A serine in an Asp-Ser-Leu motif, where carrier domains typically receive their phosphopantetheine arm, was the landmark of this site. The target was a carrier domain-containing protein from Enterobacterales, and the binder was a 76-residue minibinder with two main helices. All structures and binding effects below came from computation, not experiment.

Target sequence: MEMTTQLYTAIRATIADAKDMEIEQIQPETTLGALQLDSLDYVELMVLAKRDFKKNINIDTIAASPDMSLATLCQLVADAPNTGGAA

Starting binder: SRPPWRDLSYEENRRIMIDRTAELFLEIKAAEAEEGEGSGEVSEEEYRAFMSEMLPFFERQQAIHAAEEAAEAAAQ

Structure prediction before any mutation:
Amino acid sequence: MEMTTQLYTAIRATIADAKDMEIEQIQPETTLGALQLDSLDYVELMVLAKRDFKKNINIDTIAASPDMSLATLCQLVADAPNTGGAA
Amino acid sequence: SRPPWRDLSYEENRRIMIDRTAELFLEIKAAEAEEGEGSGEVSEEEYRAFMSEMLPFFERQQAIHAAEEAAEAAAQ
């Protein structure tokens, strides 16, 4: 399974649970602004990326980008620097 | 699943953020240990570095939200 698909599945589920939304309300084109994420939601996403996908993301940049779609976020995370060593 | 931040005081929101962020730090360390990328030991220096990064973000977002609430109230 491609990383962006795995990221989308994980991020979508996390947001749905955090905001008490039905999973169908969240689509690839849904913008971050439309989800009304709070500060801890962004921290949870940053940790999800680091813990589960070994990716470092800049949550200030993401929080400042309300027009970013979830699909774009997933690509941004997939392209982000790895946390692990250079192995 | 947690109460909306608007329903809580600043101090309550800060405590929830600190507690949850600390839990998340420990989850990162545990995941590293299971993958053989660390001992799993939690150093105070690493914890402080993580919190030093996360706390200012929280405070910036809280200030933005407070300003938005004030603007909404003024527009009533």
């Amino acid at each position: 399974m491609e990383m962006t698909t795995q990221l989308y599945t994980a991020i979508r589920a996390t947001i749905a649970d955090a905001k008490d939304m039905e999973i169908e309300q969240i689509q690839p084109e849904t913008t971050l602004g439309a989800l009304q994420l709070d500060s801890l939601d962004y921290v949870e996403l940053m940790v999800l990326a680091k813990r589960d996908f070994k990716k470092n993301i800049n949550i200030d940049t993401i929080a400042a980008s309300p027009d970013m779609s979830l699909a774009t976020l997933c690509q941004l995370v997939a392209d982000a620097p790895n946390t692990g060593g250079a192995a | 699943s947690r109460p909306p931040w608007r329903d809580l005081s600043y101090e309550e929101n800060r405590r929830i953020m600190i507690d949850r962020t600390a839990e998340l730090f420990l989850e990162i360390k545990a995941a590293e240990a299971e993958e053989g990328e660390g001992s799993g030991e939690v150093s105070e220096e690493e914890y402080r570095a993580f919190m030093s990064e996360m706390l200012p973000f929280f405070e910036r977002q809280q200030a933005i939200h407070a300003a938005e609430e004030a603007a909404e109230a003024a527009a009533q």

The binder's helices covered a hydrophobic strip of the target (L40, V43, M46, V47, I59), bordered by acidic D38, D41, E44 and D60 and basic K50, R51 and K54. Each step made replacements in the best design so far and was compared with it.

## Step 1: R2Y/I16S

Binder R2 formed salt bridges with target D38 and D41 and lay against L40, which binder I16 grazed. The variant was predicted to bind worse. Neither new residue held a contact, although binder F58 reached target V43. Losing the charge pairs was the likeliest cost.

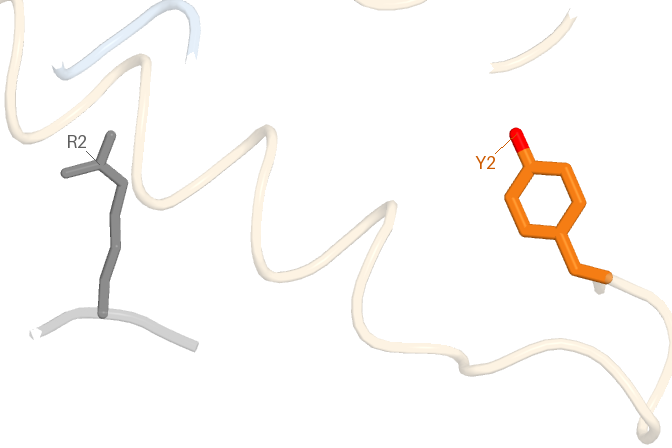
R2Y, with the old binder laid onto the new pose: old side chain gray, new orange, and target residues blue when close enough to draw (none here). Dashes in these pictures mark polar contacts in a single prediction; the text goes by what most predictions agree on, which may be fewer bonds.

## Step 2: I16V/E35Y

Binder I16 brushed target L40, and E35 paired with target K54. Predicted affinity was about the same. V16 kept the light touch, Y35 rested against K54, and binder E37 took over the salt bridge, perhaps compensating.

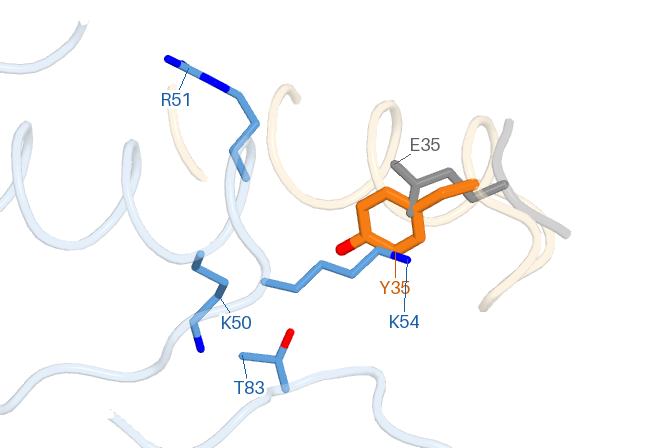
E35Y beside target K50, R51, K54 and T83.

## Step 3: E27K/E35Y/F57Y/Q61M

Binder E27 and E35 paired with target R51 and K54, and Q61 touched target S39. Binder F57 sat among target S39, Y42, V43, I59, D60 and A63. By the model, this variant was far less likely to bind. It could not be placed reliably, so repulsion between K27 and target R51 was only one possible cause.

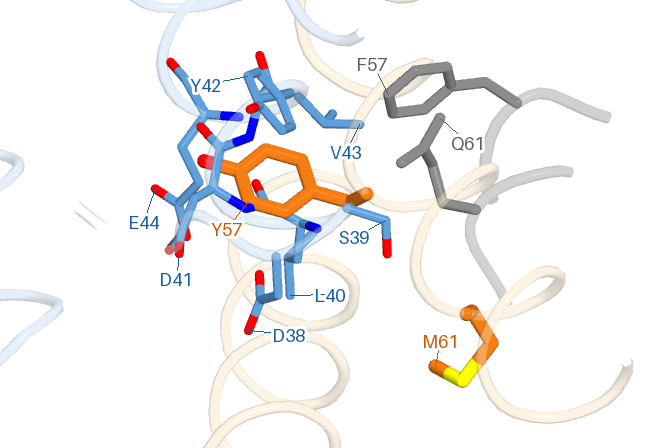
F57Y and Q61M, laid onto the earlier design's pose, near target D38 through E44.

## Step 4: E27Q/A31S/E35L/Q61L

The two glutamates bridged to target R51 and K54, A31 skimmed both, and Q61 met target S39. The result ranked worse. Q27 hydrogen-bonded to R51 and S31 to its backbone, L35 grazed K54, and L61 spread over target D38, S39 and Y42. These contacts may not have repaid the lost R51 salt bridge.

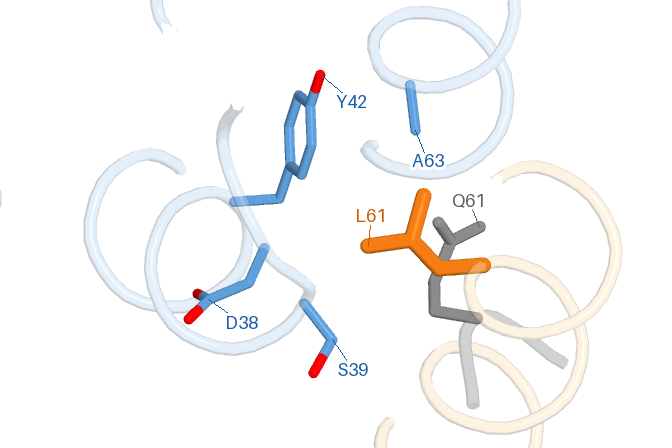
Q61L with target D38, S39, Y42 and A63.

## Step 5: A31Q/E35Q/F50L/F57Y

Binder A31 and E35 faced the target's basic end, F50 lay on target M46, and F57 filled the pocket beside target Y42. Predicted affinity was far lower. No trustworthy complex emerged; disturbing both aromatic contacts at once was a plausible reason.

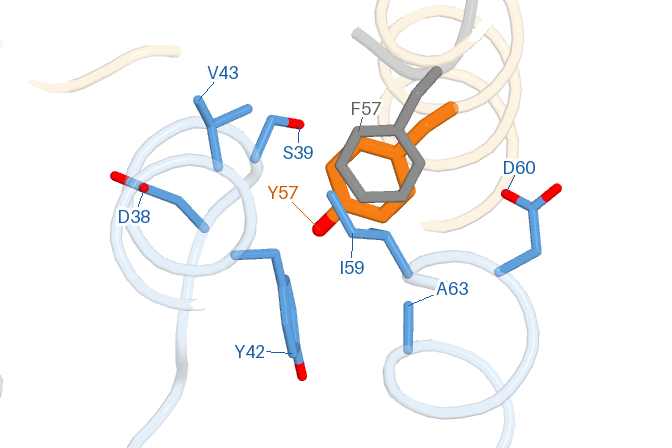
F57Y among target S39, Y42, V43 and I59.

## Step 6: S1A/F57A

Binder S1 lightly touched target D17, A18 and D20, while F57 occupied its pocket. The pair was predicted to weaken binding greatly. A1 made no lasting contact, and A57 only brushed target S39 and D60. A methyl group probably left the ring's space empty.

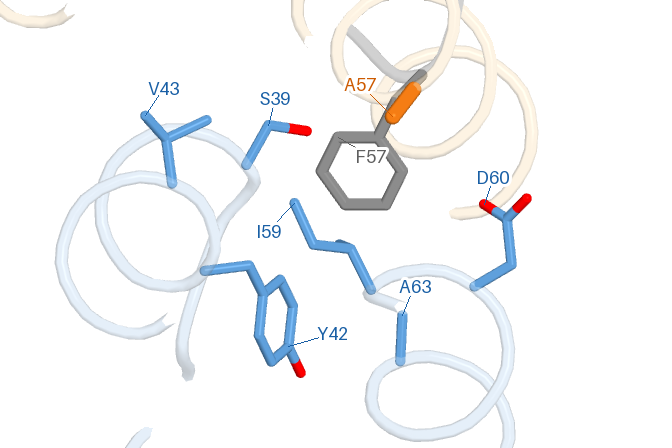
F57A facing target S39, Y42, V43, I59, D60 and A63.

## Step 7: S1N/R2I/E27Y/I28M

Binder S1 lay near target D20, R2 paired with target D38 and D41, E27 with target R51, and I28 leaned on target V47 and K50. This set ranked far worse. Its binding mode was uncertain, but removing charge partners at both ends of the site was a likely liability.

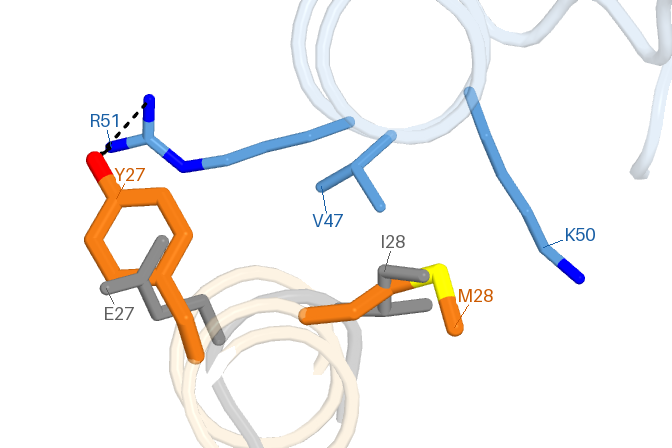
I28M and E27Y near target V47, K50 and R51.

## Step 8: I28L/E35N

Binder I28 covered target V47 and K50, and E35 bridged to target K54. Predicted binding was essentially unchanged, so the starting design stayed. L28 kept both contacts and added target R51, while N35 only grazed K54. The salt bridge from position 35 seemed dispensable here.

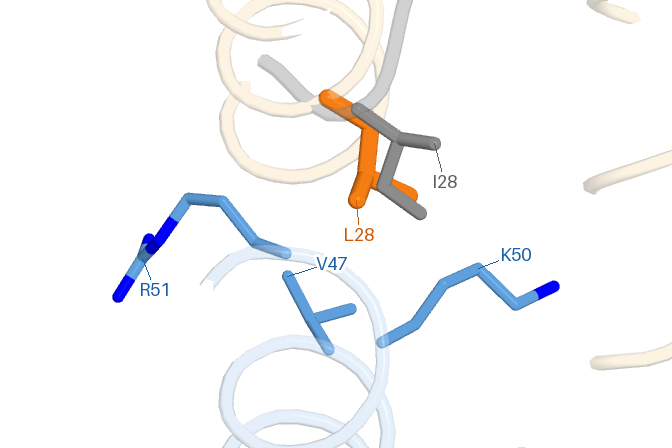
I28L against target V47, K50 and R51.

## Step 9: M17F/E35D

Binder M17 just reached target L40, and E35 paired with target K54. The variant was predicted to bind far better, and both replacements were carried forward. F17 lay across target S39, L40 and V43, while D35 preserved the salt bridge. A broad ring covering more of the hydrophobic strip was the likelier explanation, though neither replacement was tested alone.

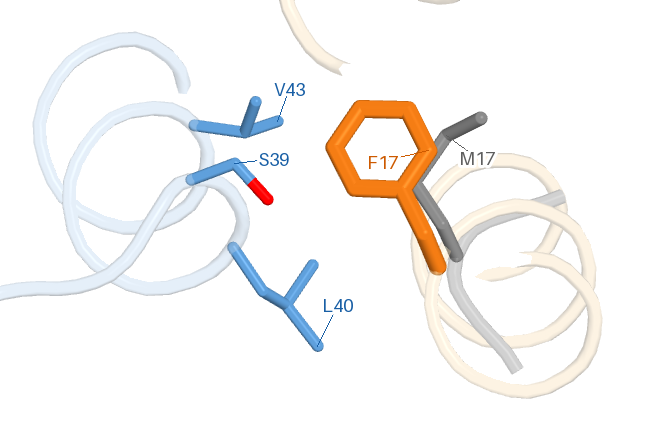
M17F with target S39, L40 and V43.

## Step 10: S1A/F57Y

In the updated binder, S1 hydrogen-bonded to target D20, and F57 still filled its pocket. Predicted affinity was lower. A1 held D20 through a backbone hydrogen bond. Y57 hydrogen-bonded to the backbone of target S39 but lost Y42, D60 and A63, and binder W5 and F17 lost target D38 and S39, respectively. Accommodating the hydroxyl may have shifted the ring.

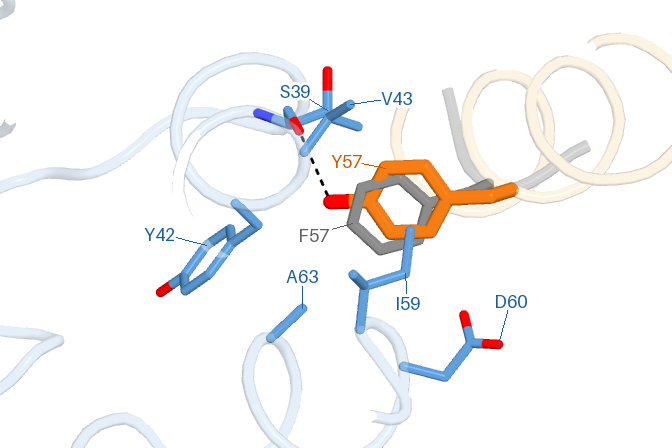
F57Y amid target S39, Y42, V43, I59, D60 and A63.

## Step 11: F17L/D35P/E37Q/F58I

Binder F17 covered target S39, L40 and V43, D35 paired with target K54, and E37 and F58 made only glancing contacts. The design ranked far worse. L17 no longer reached V43, and P35 and Q37 were disengaged. The smaller side chain, the lost charges and a proline in a helix could each have contributed.

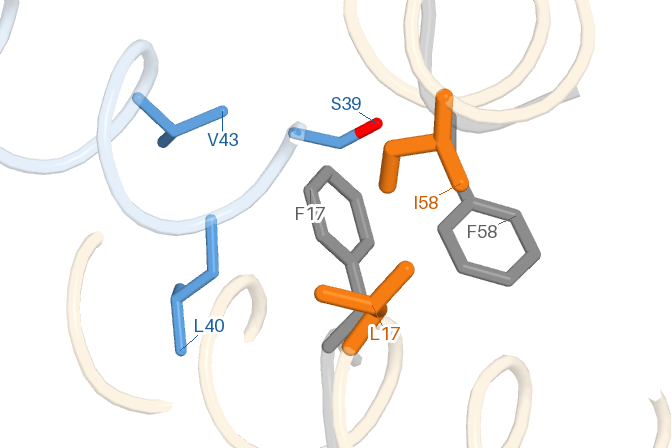
F17L and F58I near target S39, L40 and V43.

## Step 12: L24E/I28V

Binder L24 rested on target E44 and V47, and I28 on target V47 and K50. These replacements were predicted to weaken binding sharply. V28 kept its partners, but E24 put a negative charge beside target E44, and binder F57 lost target V43. Repulsion was the most plausible cause.

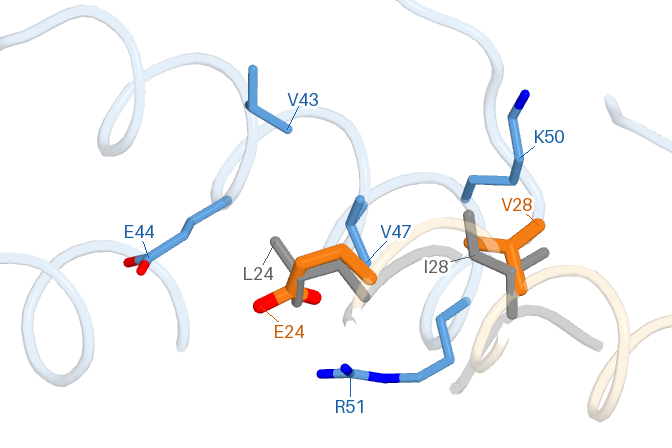
L24E and I28V opposite target V43, E44, V47, K50 and R51.

## Step 13: T21V/E34R/P56G/E69L

Binder T21 skimmed target L40 and V43; the other three had no persistent contact. This combination was predicted to bind better, and all four replacements were kept. V21 still touched only lightly, the others stayed clear, and binder E37 gained a salt bridge to target K54. Valine may have suited the nonpolar surroundings, but the contacts did not clearly explain the gain.

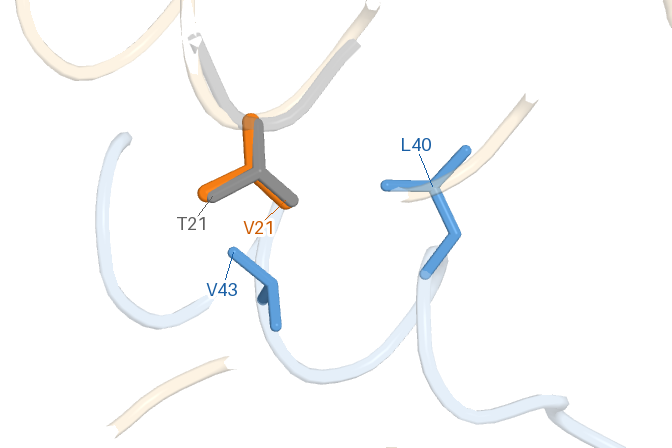
T21V beside target L40 and V43.

## Step 14: R20A/L24V/E37F/F50Y

Binder R20 lay on target L40 and paired with E44. Binder L24 touched target E44 and V47, E37 bridged to target K54, and F50 covered target M46. By the model, binding became far less likely. A20 retained only L40, V24 traded E44 for target V43, and F37 and Y50 lost contact. Binder I28, M54 and F57 also shed contacts, suggesting a general loosening.

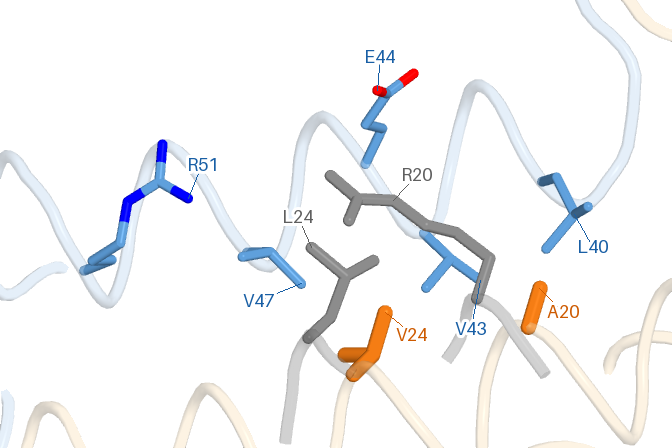
L24V and R20A with target L40, V43, E44, V47 and R51.

## Step 15: S1R/A30L

Binder S1 hovered by target D17, A18 and D20, and A30 was off the interface. The variant ranked worse. R1 formed no salt bridge despite the nearby acids, and L30 found no partner, so the contacts left this result unexplained.

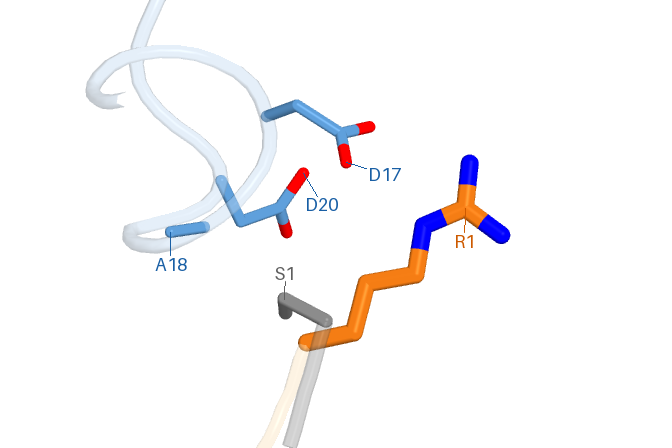
S1R near target D17, A18 and D20.

## Step 16: R2Y/L24Q/I28V/E37N

Binder R2 paired with target D38 and D41, L24 and I28 shared target V47, and E37 paired with target K54. Predicted affinity was much lower. Y2 kept only target L40, Q24 only V47 and V28 only K50, while N37 merely brushed K54. Lost salt bridges and thinner hydrophobic cover probably added up.

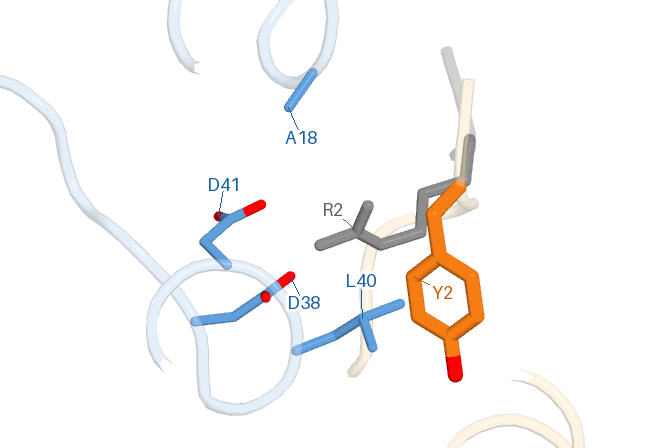
R2Y beside target A18, D38, L40 and D41.

## Step 17: V21I/D35S/E37T/F50M

Binder V21 grazed target L40 and V43, D35 and E37 both paired with target K54, and F50 lay on target M46. The variant was predicted to bind far worse. I21 settled against V43, but K54 lost both salt bridges and M50 only skimmed target M46 and V47. Either loss could have outweighed the new contact.

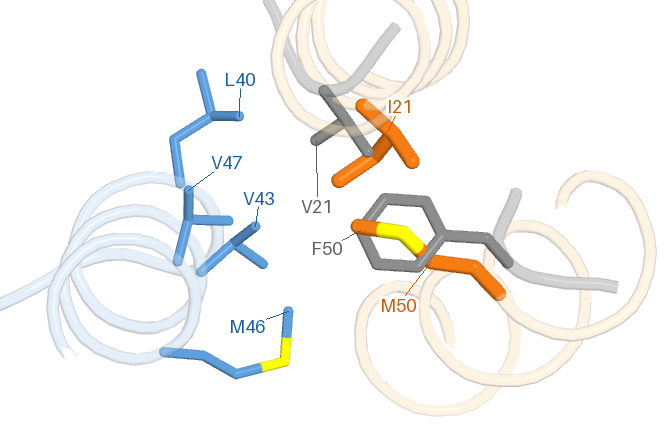
F50M and V21I with target L40, V43, M46 and V47.

## What the predictions favored

The best design overall came from step 13. It carried M17F/T21V/E34R/E35D/P56G/E69L and ranked far better than the start, with a confidently modelled interface.

Final binder: SRPPWRDLSYEENRRIFIDRVAELFLEIKAAEARDGEGSGEVSEEEYRAFMSEMLGFFERQQAIHAAELAAEAAAQ

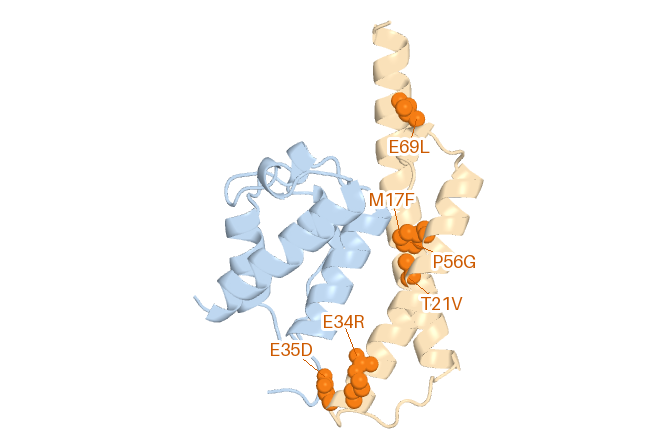
The final complex, with the target pale blue, the binder pale orange and side chains that differ from the start as orange spheres.

The predictions favored a hydrophobic center on the binder: F17 over target S39, L40 and V43, F57 in the pocket by target Y42 and I59, and F50 and M54 on target M46. Aliphatic side chains at binder positions 24 and 28 covered target V47, with leucine apparently tolerated at 28.

Around that center, they favored complementary charges. Binder R2, R20 and R60 met target D38 and D41, E44, and D60, respectively. Binder E27 met target R51, and acids at 35 and 37 met target K54, although position 35 accepted some neutral residues.

The changes to avoid, all inferred from combined replacements, were shrinking the interface phenylalanines, putting tyrosine at binder position 50 or 57, placing an acid beside target E44, and removing the charge from binder R2, R20 or E27.